An arginine, with its long hydrocarbon stem and positively charged tip, was the landmark of this site. It sat on a helix of the target, a polymerase nucleotidyl transferase domain-containing protein from the DPANN group, and faced an 84-residue helical minibinder. All structures and binding outcomes described here were computed, and none were measured.

Target sequence: MGWREDLDRFRGLVEKEYSPEKIILFGSRARGDEFTDSDVDLLIVSEKFENMSFRERMIKMQFLWEGDELLEALCYTPDEFEKKKRQFGIVKKGVEEGIAI

Starting binder: NKMTEKNEKKEVKEIIKLLKKNGFKDSDLKKFERLYLSDEDSDKEIIKLLPKLIKSAKKKSKKIKKFLKRLRHVFTKLYIRKNQ

A model of the two together, with the target as the first chain:
């Protein structure tokens, strides 16, 4: 099963459990210049992350991911996301270069 | 904070349950649990422990090996971001 099919399945699970306002694919797989072993890089925005640490959020996503690739899922509440997207860094670049899925 | 600590305890119990079901030694699981719940920054120590578990997983399950590699990836990213 290819990484896009694995991502579609993952998205469905995240939608069911976290009702995300936004999921953005970014990095090499959004640009189309990935290697086979490149990460799948995601920004996930949900109010349901409010009482979870950043570590807990990332680990929960690993339980849902079934692909062969390594997943980097950066998970934010809407308030955290709005603040982070205005700062230099990975979130701003992800919003500018990423693909909403 | 108090909610984050409660959630971390639940999370590590889920990980331990999965690893114990797959036959990992209790001594390794207790060490992982202690490091996971440490008040001090233990990400580096967890990163050092996980290769030992990954090697042990070669005979147990390809699925559990992949999960342990994903855990190592998470702790590596957390460590890098905290120390940048």
């Amino acid at each position: 099963m290819g990484w896009r099919e694995d991502l579609d399945r993952f998205r469905g699970l995240v939608e069911k459990e976290y009702s995300p306002e936004k999921i953005i694919l970014f990095g090499s797989r959004a640009r189309g210049d990935e290697f086979t072993d490149s990460d799948v890089d995601l920004l996930i925005v949900s109010e349901k992350f409010e009482n979870m640490s950043f570590r807990e959020r990332m680990i929960k996503m690993q339980f849902l991911w079934e692909g062969d690739e390594l997943l980097e899922a950066l998970c934010y509440t809407p308030d955290e996301f709005e603040k982070k997207k205005r700062q230099f860094g990975i979130v701003k670049k992800g919003v500018e270069e990423g693909i909403a899925i | 904070n108090k909610m984050t600590e409660k959630n971390e305890k639940k999370e590590v119990k889920e990980i331990i349950k999965l690893l114990k079901k797959n036959g990992f030694k209790d001594s390794d699981l207790k060490k992982f649990e202690r490091l996971y719940l440490s008040d001090e920054d233990s990400d580096k120590e967890i990163i050092k422990l996980l290769p030992k578990l990954i090697k042990s997983a070669k005979k147990k399950s390809k699925k559990i090996k992949k999960f342990l590699k994903r855990l190592r990836h998470v702790f590596t990213k957390l460590y890098i971001r905290k120390n940048q």

That arginine was the target's R55. Every edit was made in the binder, and each mutant was built on and compared with the running best, initially the starting design.

## Mutant 1: Y36S/D43H/F75L

The binder's Y36 and F75 both lay against target R55 and I59, while its D43 only grazed R55. As for Y36S/D43H/F75L, the binder ended up with far worse predicted binding. No reliable complex emerged. Shrinking both aromatic side chains may have uncovered the target helix, though the edits could not be judged separately.

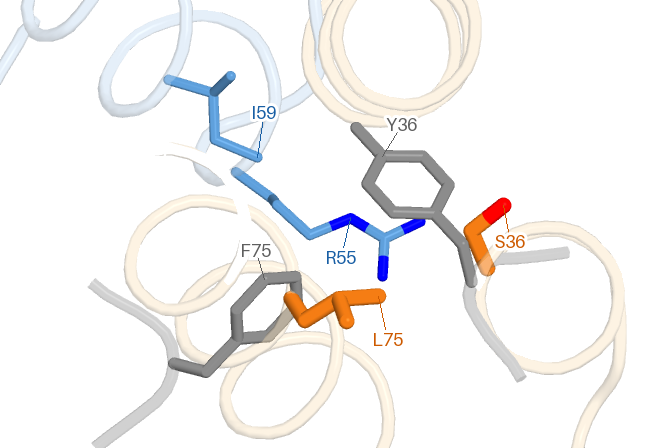
Y36S and F75L laid onto the earlier pose beside target R55 and I59, with old side chains gray, new ones orange and target residues blue. Here and below, any dashes link polar atoms that lie close in one sampled model; the text follows the consensus of the predictions, so the two can differ.

## Mutant 2: F75K

F75, on the binder's fourth helix, covered target R55 and I59. Honestly, the F75K mutant looked like a large step backward in predicted binding. It had no trustworthy pose. Lysine probably failed by placing a positive charge beside an arginine and a nonpolar isoleucine.

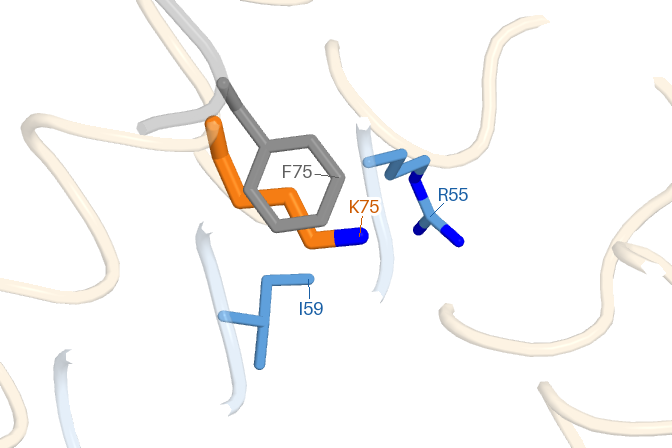
F75K with target R55 and I59.

## Mutant 3: E11D/R70N/L78R

Binder E11 touched target E56 and I59, binder R70 lay along target Q62 and W65, and binder L78 met target R55. For this variant, modelled binding was weaker than that of the running best. D11 gained a salt bridge to target K60 but left I59, N70 lost target W65, and R78 reached target F54 while bringing like charge near R55. Shorter reach and repulsion may both have contributed.

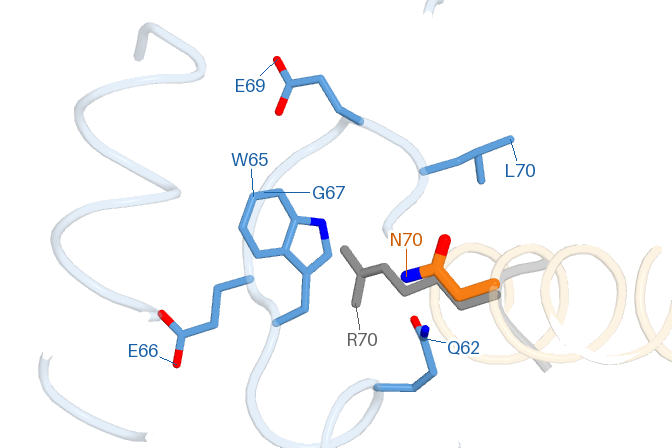
R70N with target Q62, W65 and L70.

## Mutant 4: V74F

V74, on the fourth helix, nestled against target M58 and Q62. With V74F in the binder, predicted binding went down sharply. The complex could not be placed with confidence, suggesting that a ring was too bulky for the space valine filled.

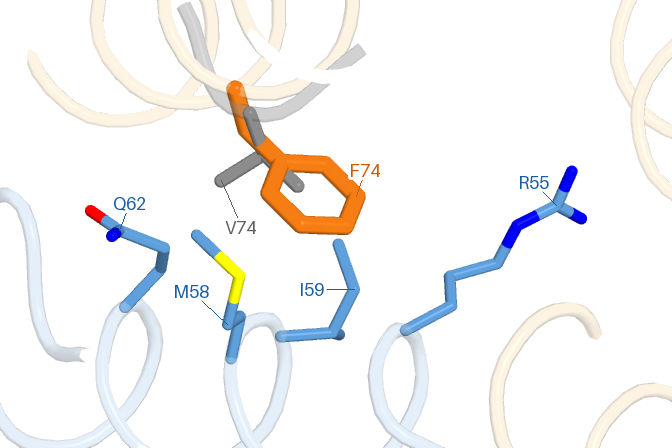
V74F with target M58, I59 and Q62.

## Mutant 5: R70Y

Binder R70 rested on target Q62 and W65 and hydrogen-bonded to the W65 backbone. R70Y rendered the binder far less potent in predicted binding. No dependable pose remained. A rigid tyrosine presumably could not reproduce arginine's flexible reach to that backbone.

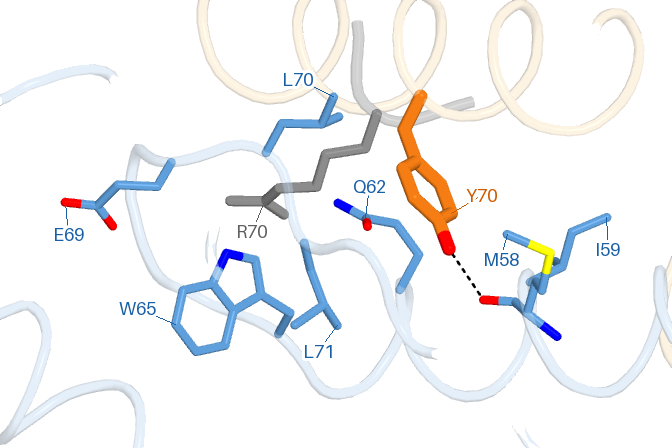
R70Y with target Q62, W65 and L70.

## Mutant 6: L18M

L18, on the first helix, just brushed target F63. As for L18M, the binder was predicted to bind about as well as before. Methionine made no lasting target contact, so little seemed to depend on this peripheral swap, and it was not kept.

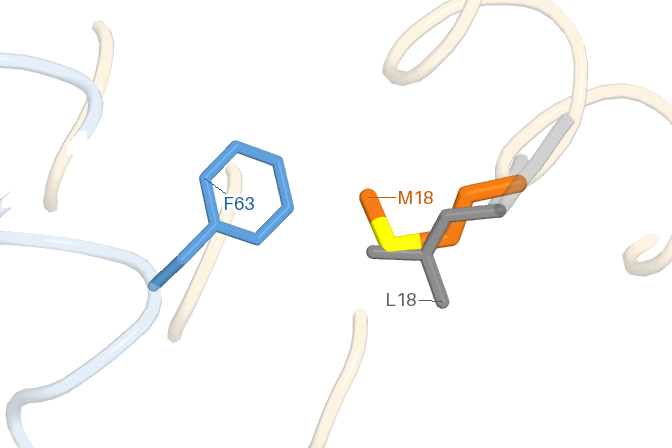
L18M with target F63.

## Mutant 7: R70I/H73D/R81K

Binder R70 held target Q62 and W65, binder H73 touched target L70 and hydrogen-bonded to D39, and binder R81 paired with target E72. Honestly, this mutant looked like a major setback in modelled binding. It lacked a credible pose. Losing arginine's reach or setting an aspartate near target D39 could each have been responsible.

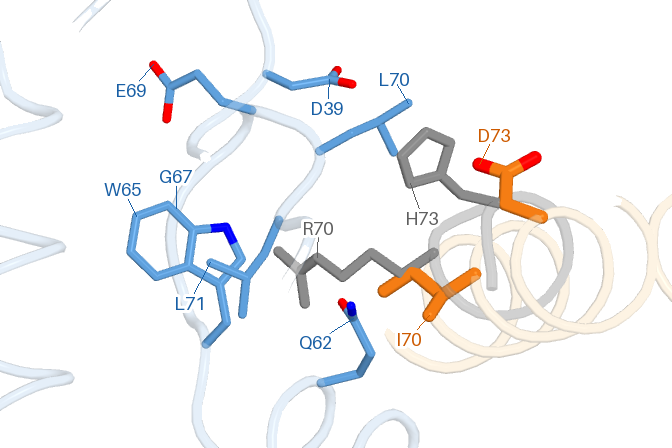
R70I and H73D with target D39, Q62, W65 and L70.

## Mutant 8: K66H/R70I/V74N

Binder K66 formed a salt bridge with target D68, while binder R70 and V74 met the target's Q62, along with its W65 and M58 respectively. This variant's computed binding was weaker than that of the running best. H66 hydrogen-bonded to the backbone of target G67 and D68, I70 kept only Q62, and N74 kept only M58. Binder Y36, L71 and F75 all came away from target I59, a loss of nonpolar cover that may explain the decline.

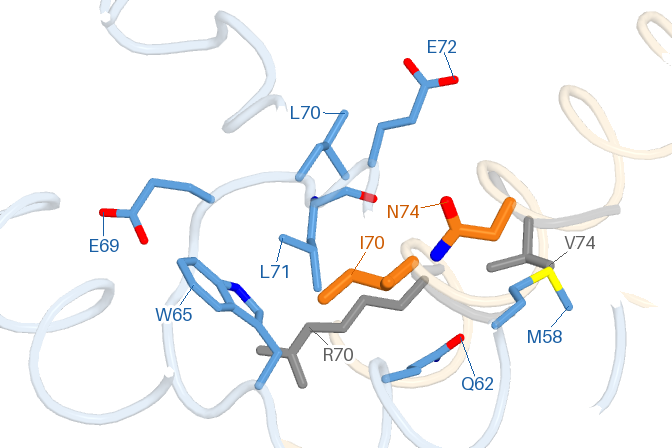
R70I and V74N with target M58, Q62 and W65.

## Mutant 9: E11V

E11, on the first helix, pressed against target I59 and the similarly charged E56. With E11V in the binder, predicted binding went up greatly, and this mutant became the running best. Valine touched both of those residues, and binder I15 now reached I59 too. The likely gain came from removing repulsion while giving the isoleucine a nonpolar neighbor. When an acid faces another acid beside a hydrophobic patch, this kind of swap is worth testing.

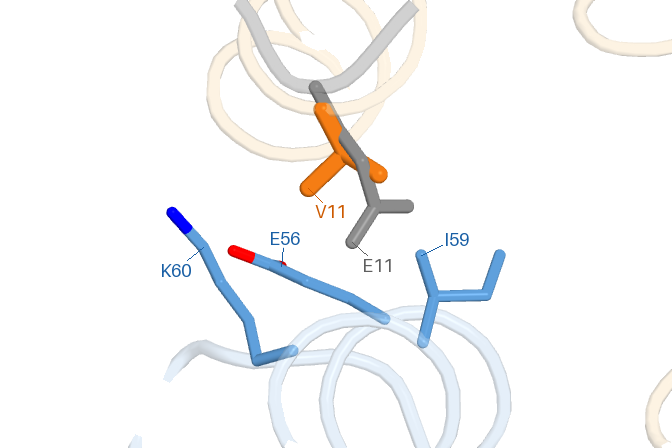
E11V with target E56, I59 and K60.

## Mutant 10: E8D/E14Q/L78D

In the new running best, binder E8 bonded to target S53 and R55, binder E14 paired with target K60, and binder L78 touched target F54, R55 and M58. E8D/E14Q/L78D rendered the binder neither more nor less potent in predicted binding, and was set aside. D8 sat near the negative target E56, Q14 hydrogen-bonded to K60 and touched F63, and D78 retained only R55. Gains and losses may have cancelled.

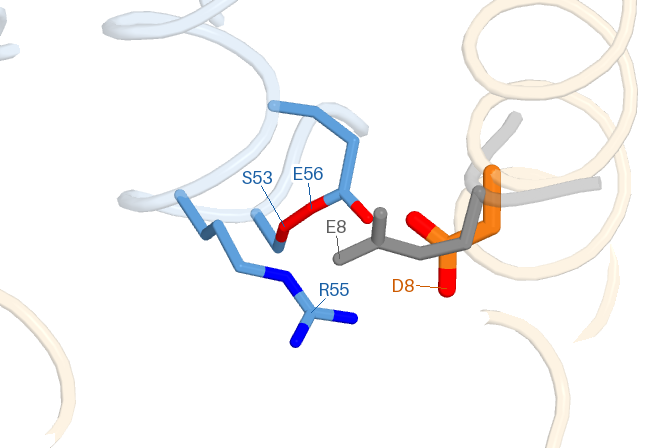
E8D with target S53, R55 and E56.

## Mutant 11: Y36W/K77R/L78Q

Binder Y36 lay on target R55 and I59, binder K77 formed salt bridges with target D39 and E72, and binder L78 covered target F54, R55 and M58. As for Y36W/K77R/L78Q, the binder ended up with much poorer predicted binding. No convincing complex was obtained. Crowding by tryptophan or arginine was possible, but no contacts were available to identify a cause.

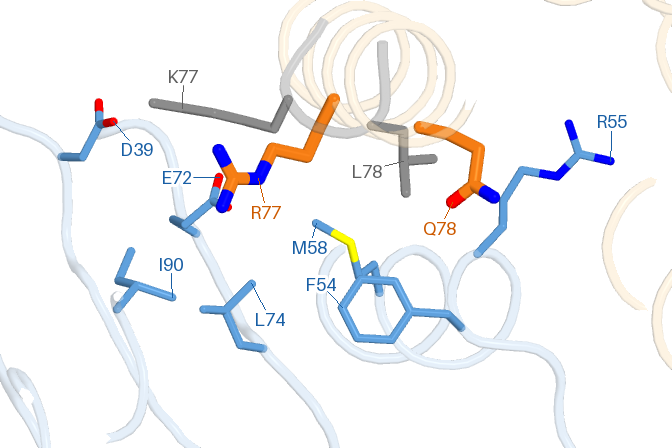
K77R and L78Q with target D39, F54, R55, M58 and E72.

## Mutant 12: E14L

E14, on the binder's first helix, formed a salt bridge with target K60. Honestly, the E14L mutant looked like a wash in predicted binding, and it was not carried forward. Leucine only skimmed target K60 and F63. The salt bridge seemed dispensable, as ion pairs exposed to water often are.

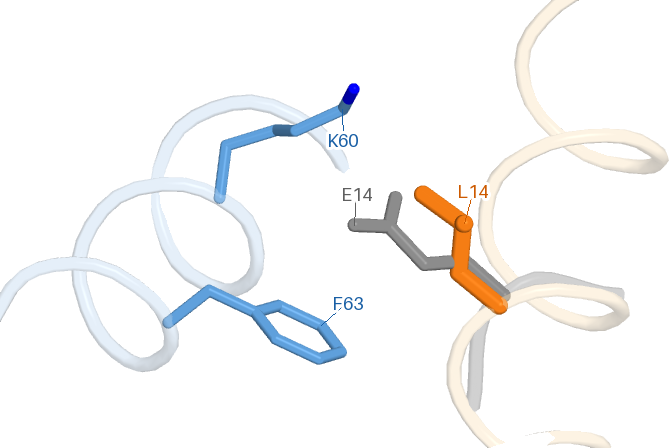
E14L with target K60 and F63.

## Mutant 13: M3Y/V11N/R81V

Binder M3 touched target N51, binder V11 sat on target E56 and I59, and binder R81 paired with target E72. Here, modelled binding was far weaker than that of the running best. Y3 still touched N51, V81 had no stable partner, and N11 traded I59 for a hydrogen bond to target K60. Losing valine's nonpolar contact was a plausible cause, though it was not isolated.

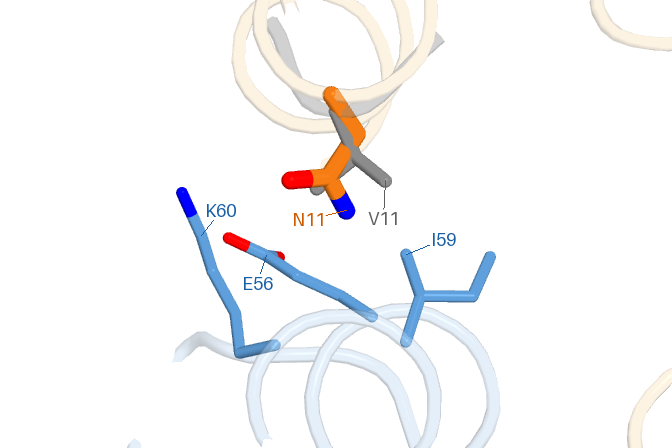
V11N with target E56, I59 and K60.

## Mutant 14: Y36L

Y36, on the second helix, leaned on target R55 and I59 and hydrogen-bonded to R55 through its own backbone. With Y36L in the binder, predicted binding stayed put, so tyrosine remained. Leucine preserved the backbone bond but not the packing. The ring therefore seemed nonessential, which cautioned against blaming its loss alone for mutant 1.

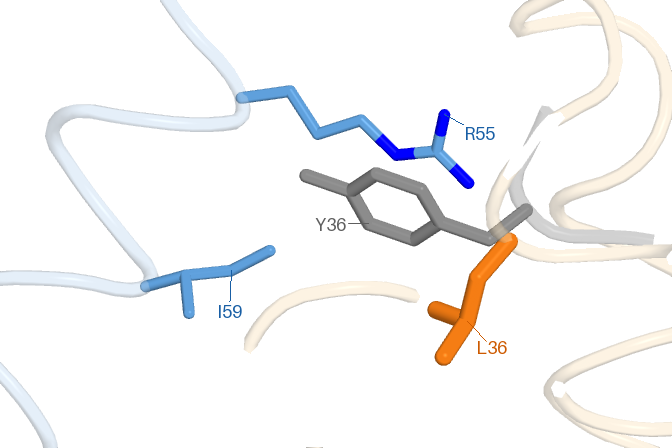
Y36L with target R55 and I59.

## Mutant 15: E8D/I15V/R81M

Binder E8 bonded to target S53 and R55, binder I15 touched target I59 and F63, and binder R81 paired with target E72. E8D/I15V/R81M rendered the binder more potent in predicted binding, and all three edits entered the running best. D8 kept both bonds despite approaching target E56, V15 kept F63, and M81 settled against target F54. Binder R70 also gained a hydrogen bond to target Q62. Exchanging an ion pair for nonpolar packing may have helped, but the credit belonged to the set.

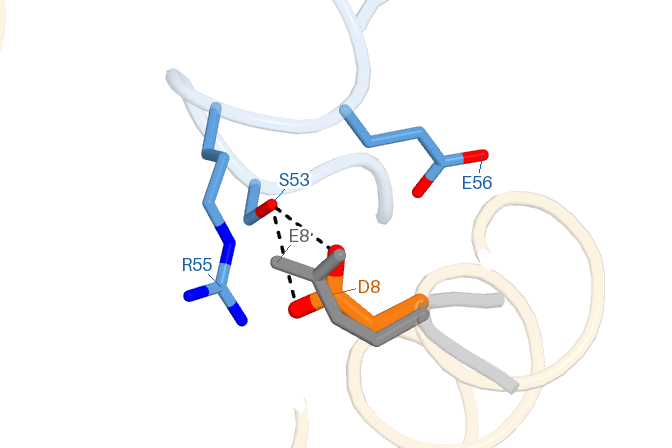
E8D with target S53, R55 and E56.

## Mutant 16: V15A/L18N/Y36I

Binder V15 and L18 both touched target F63, while binder Y36 met target R55 and I59. As for V15A/L18N/Y36I, the binder ended up with far worse computed binding. Its placement was unreliable. Since leucine had been tolerated at position 36, stripping nonpolar cover from F63 was a reasonable suspect, although isoleucine's different shape could also have mattered.

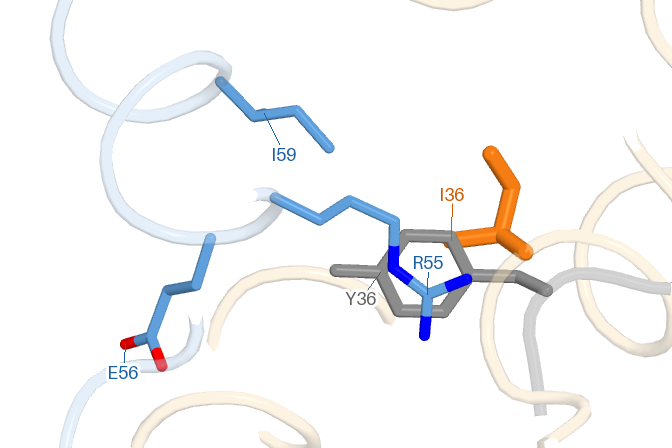
Y36I laid onto the earlier pose beside target R55, E56 and I59.

## Mutant 17: M3Q/S56E/L78D

Binder M3 touched target N51, binder S56 on the third helix had no regular target partner, and binder L78 covered target F54, R55 and M58. Honestly, this mutant looked like an improvement in predicted binding, and it became the running best. Q3 stayed on N51, the binder's new E56 remained out of contact, and D78 touched only R55. Binder T4 shifted onto target N51 and M52, while binder D8 exchanged its R55 salt bridge for a bond to the target's S53 backbone.

An acid near R55 might have been favorable, but D78 formed no salt bridge and had also appeared in the neutral mutant 10. The contacts did not clearly explain the gain.

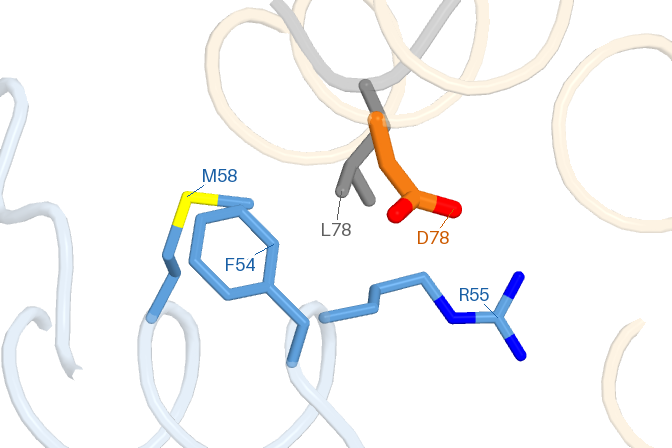
L78D with target F54, R55 and M58.

## Mutant 18: R70H/F75E/D78Y

Binder R70 hydrogen-bonded to target Q62 and the W65 backbone, binder F75 covered target R55 and I59, and binder D78 touched R55. This variant's predicted binding was much weaker than that of the running best. H70 lacked those hydrogen bonds, Y78 still touched R55, and E75 gained a salt bridge to R55 but left I59. The new ion pair apparently could not repay the combined losses.

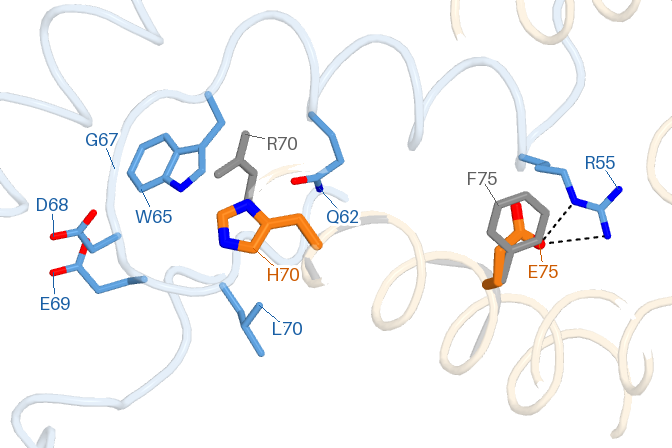
R70H and F75E with target R55, Q62, W65 and L70.

## Mutant 19: V11N/H73F/D78L

Binder V11 lay against target E56, I59 and K60, binder H73 touched target L70, and binder D78 met target R55. With V11N/H73F/D78L in the binder, predicted binding went down steeply. Yet N11 still touched E56 and I59, F73 spread across target D39, L70, L71 and E72, and L78 regained target F54 and M58. Broader contact was evidently not enough. A polar amide beside I59, or a ring against acidic residues, may have been costly.

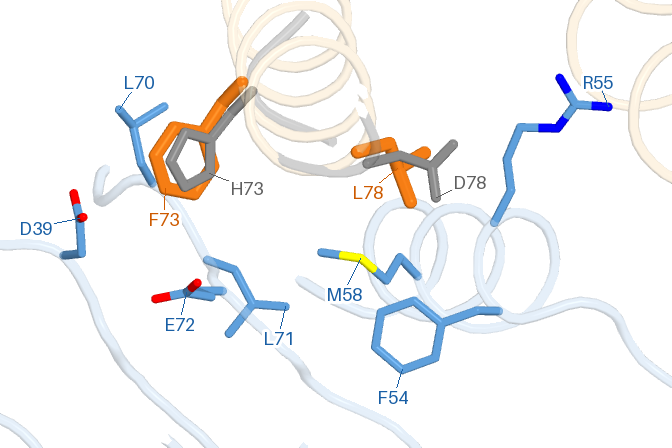
H73F and D78L with target D39, F54, R55, M58, L70 and E72.

## What the target wanted

The overall best was mutant 17, which carried M3Q/E8D/E11V/I15V/S56E/L78D/R81M. It had a confidently modelled interface and was predicted to bind far better than the starting design.

Final binder: NKQTEKNDKKVVKEVIKLLKKNGFKDSDLKKFERLYLSDEDSDKEIIKLLPKLIKEAKKKSKKIKKFLKRLRHVFTKDYIMKNQ

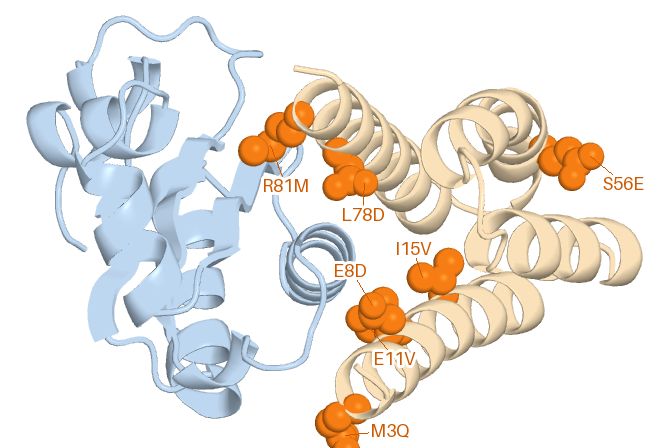
The whole final complex, with the target pale blue, the binder pale orange and side chains that differ from the start as orange spheres.

The predictions favored nonpolar cover along the target helix running through M58, I59 and F63. Valine at binder position 11 gave the only improvement traced to a single edit, and mutants with an acid or asparagine there fared worse. Binder position 74 suited a compact valine, 75 a phenylalanine over target R55 and I59, and 15 and 18 nonpolar side chains beside target F63.

Around that core, the predictions favored arginine at binder position 70, reaching target Q62 and the W65 backbone, and every mutant replacing it lost ground. The binder's S42 and D43 gave target R55 polar partners in the final model. D8, D78 and M81 belonged to improved combinations, although their individual contributions remained uncertain. Binder position 14 tolerated losing its charge, and 36 accepted leucine.

The changes to avoid, according to these predictions, were a charge at binder position 75, a bulky ring at 74, a polar side chain at 11, and giving up the arginine at 70.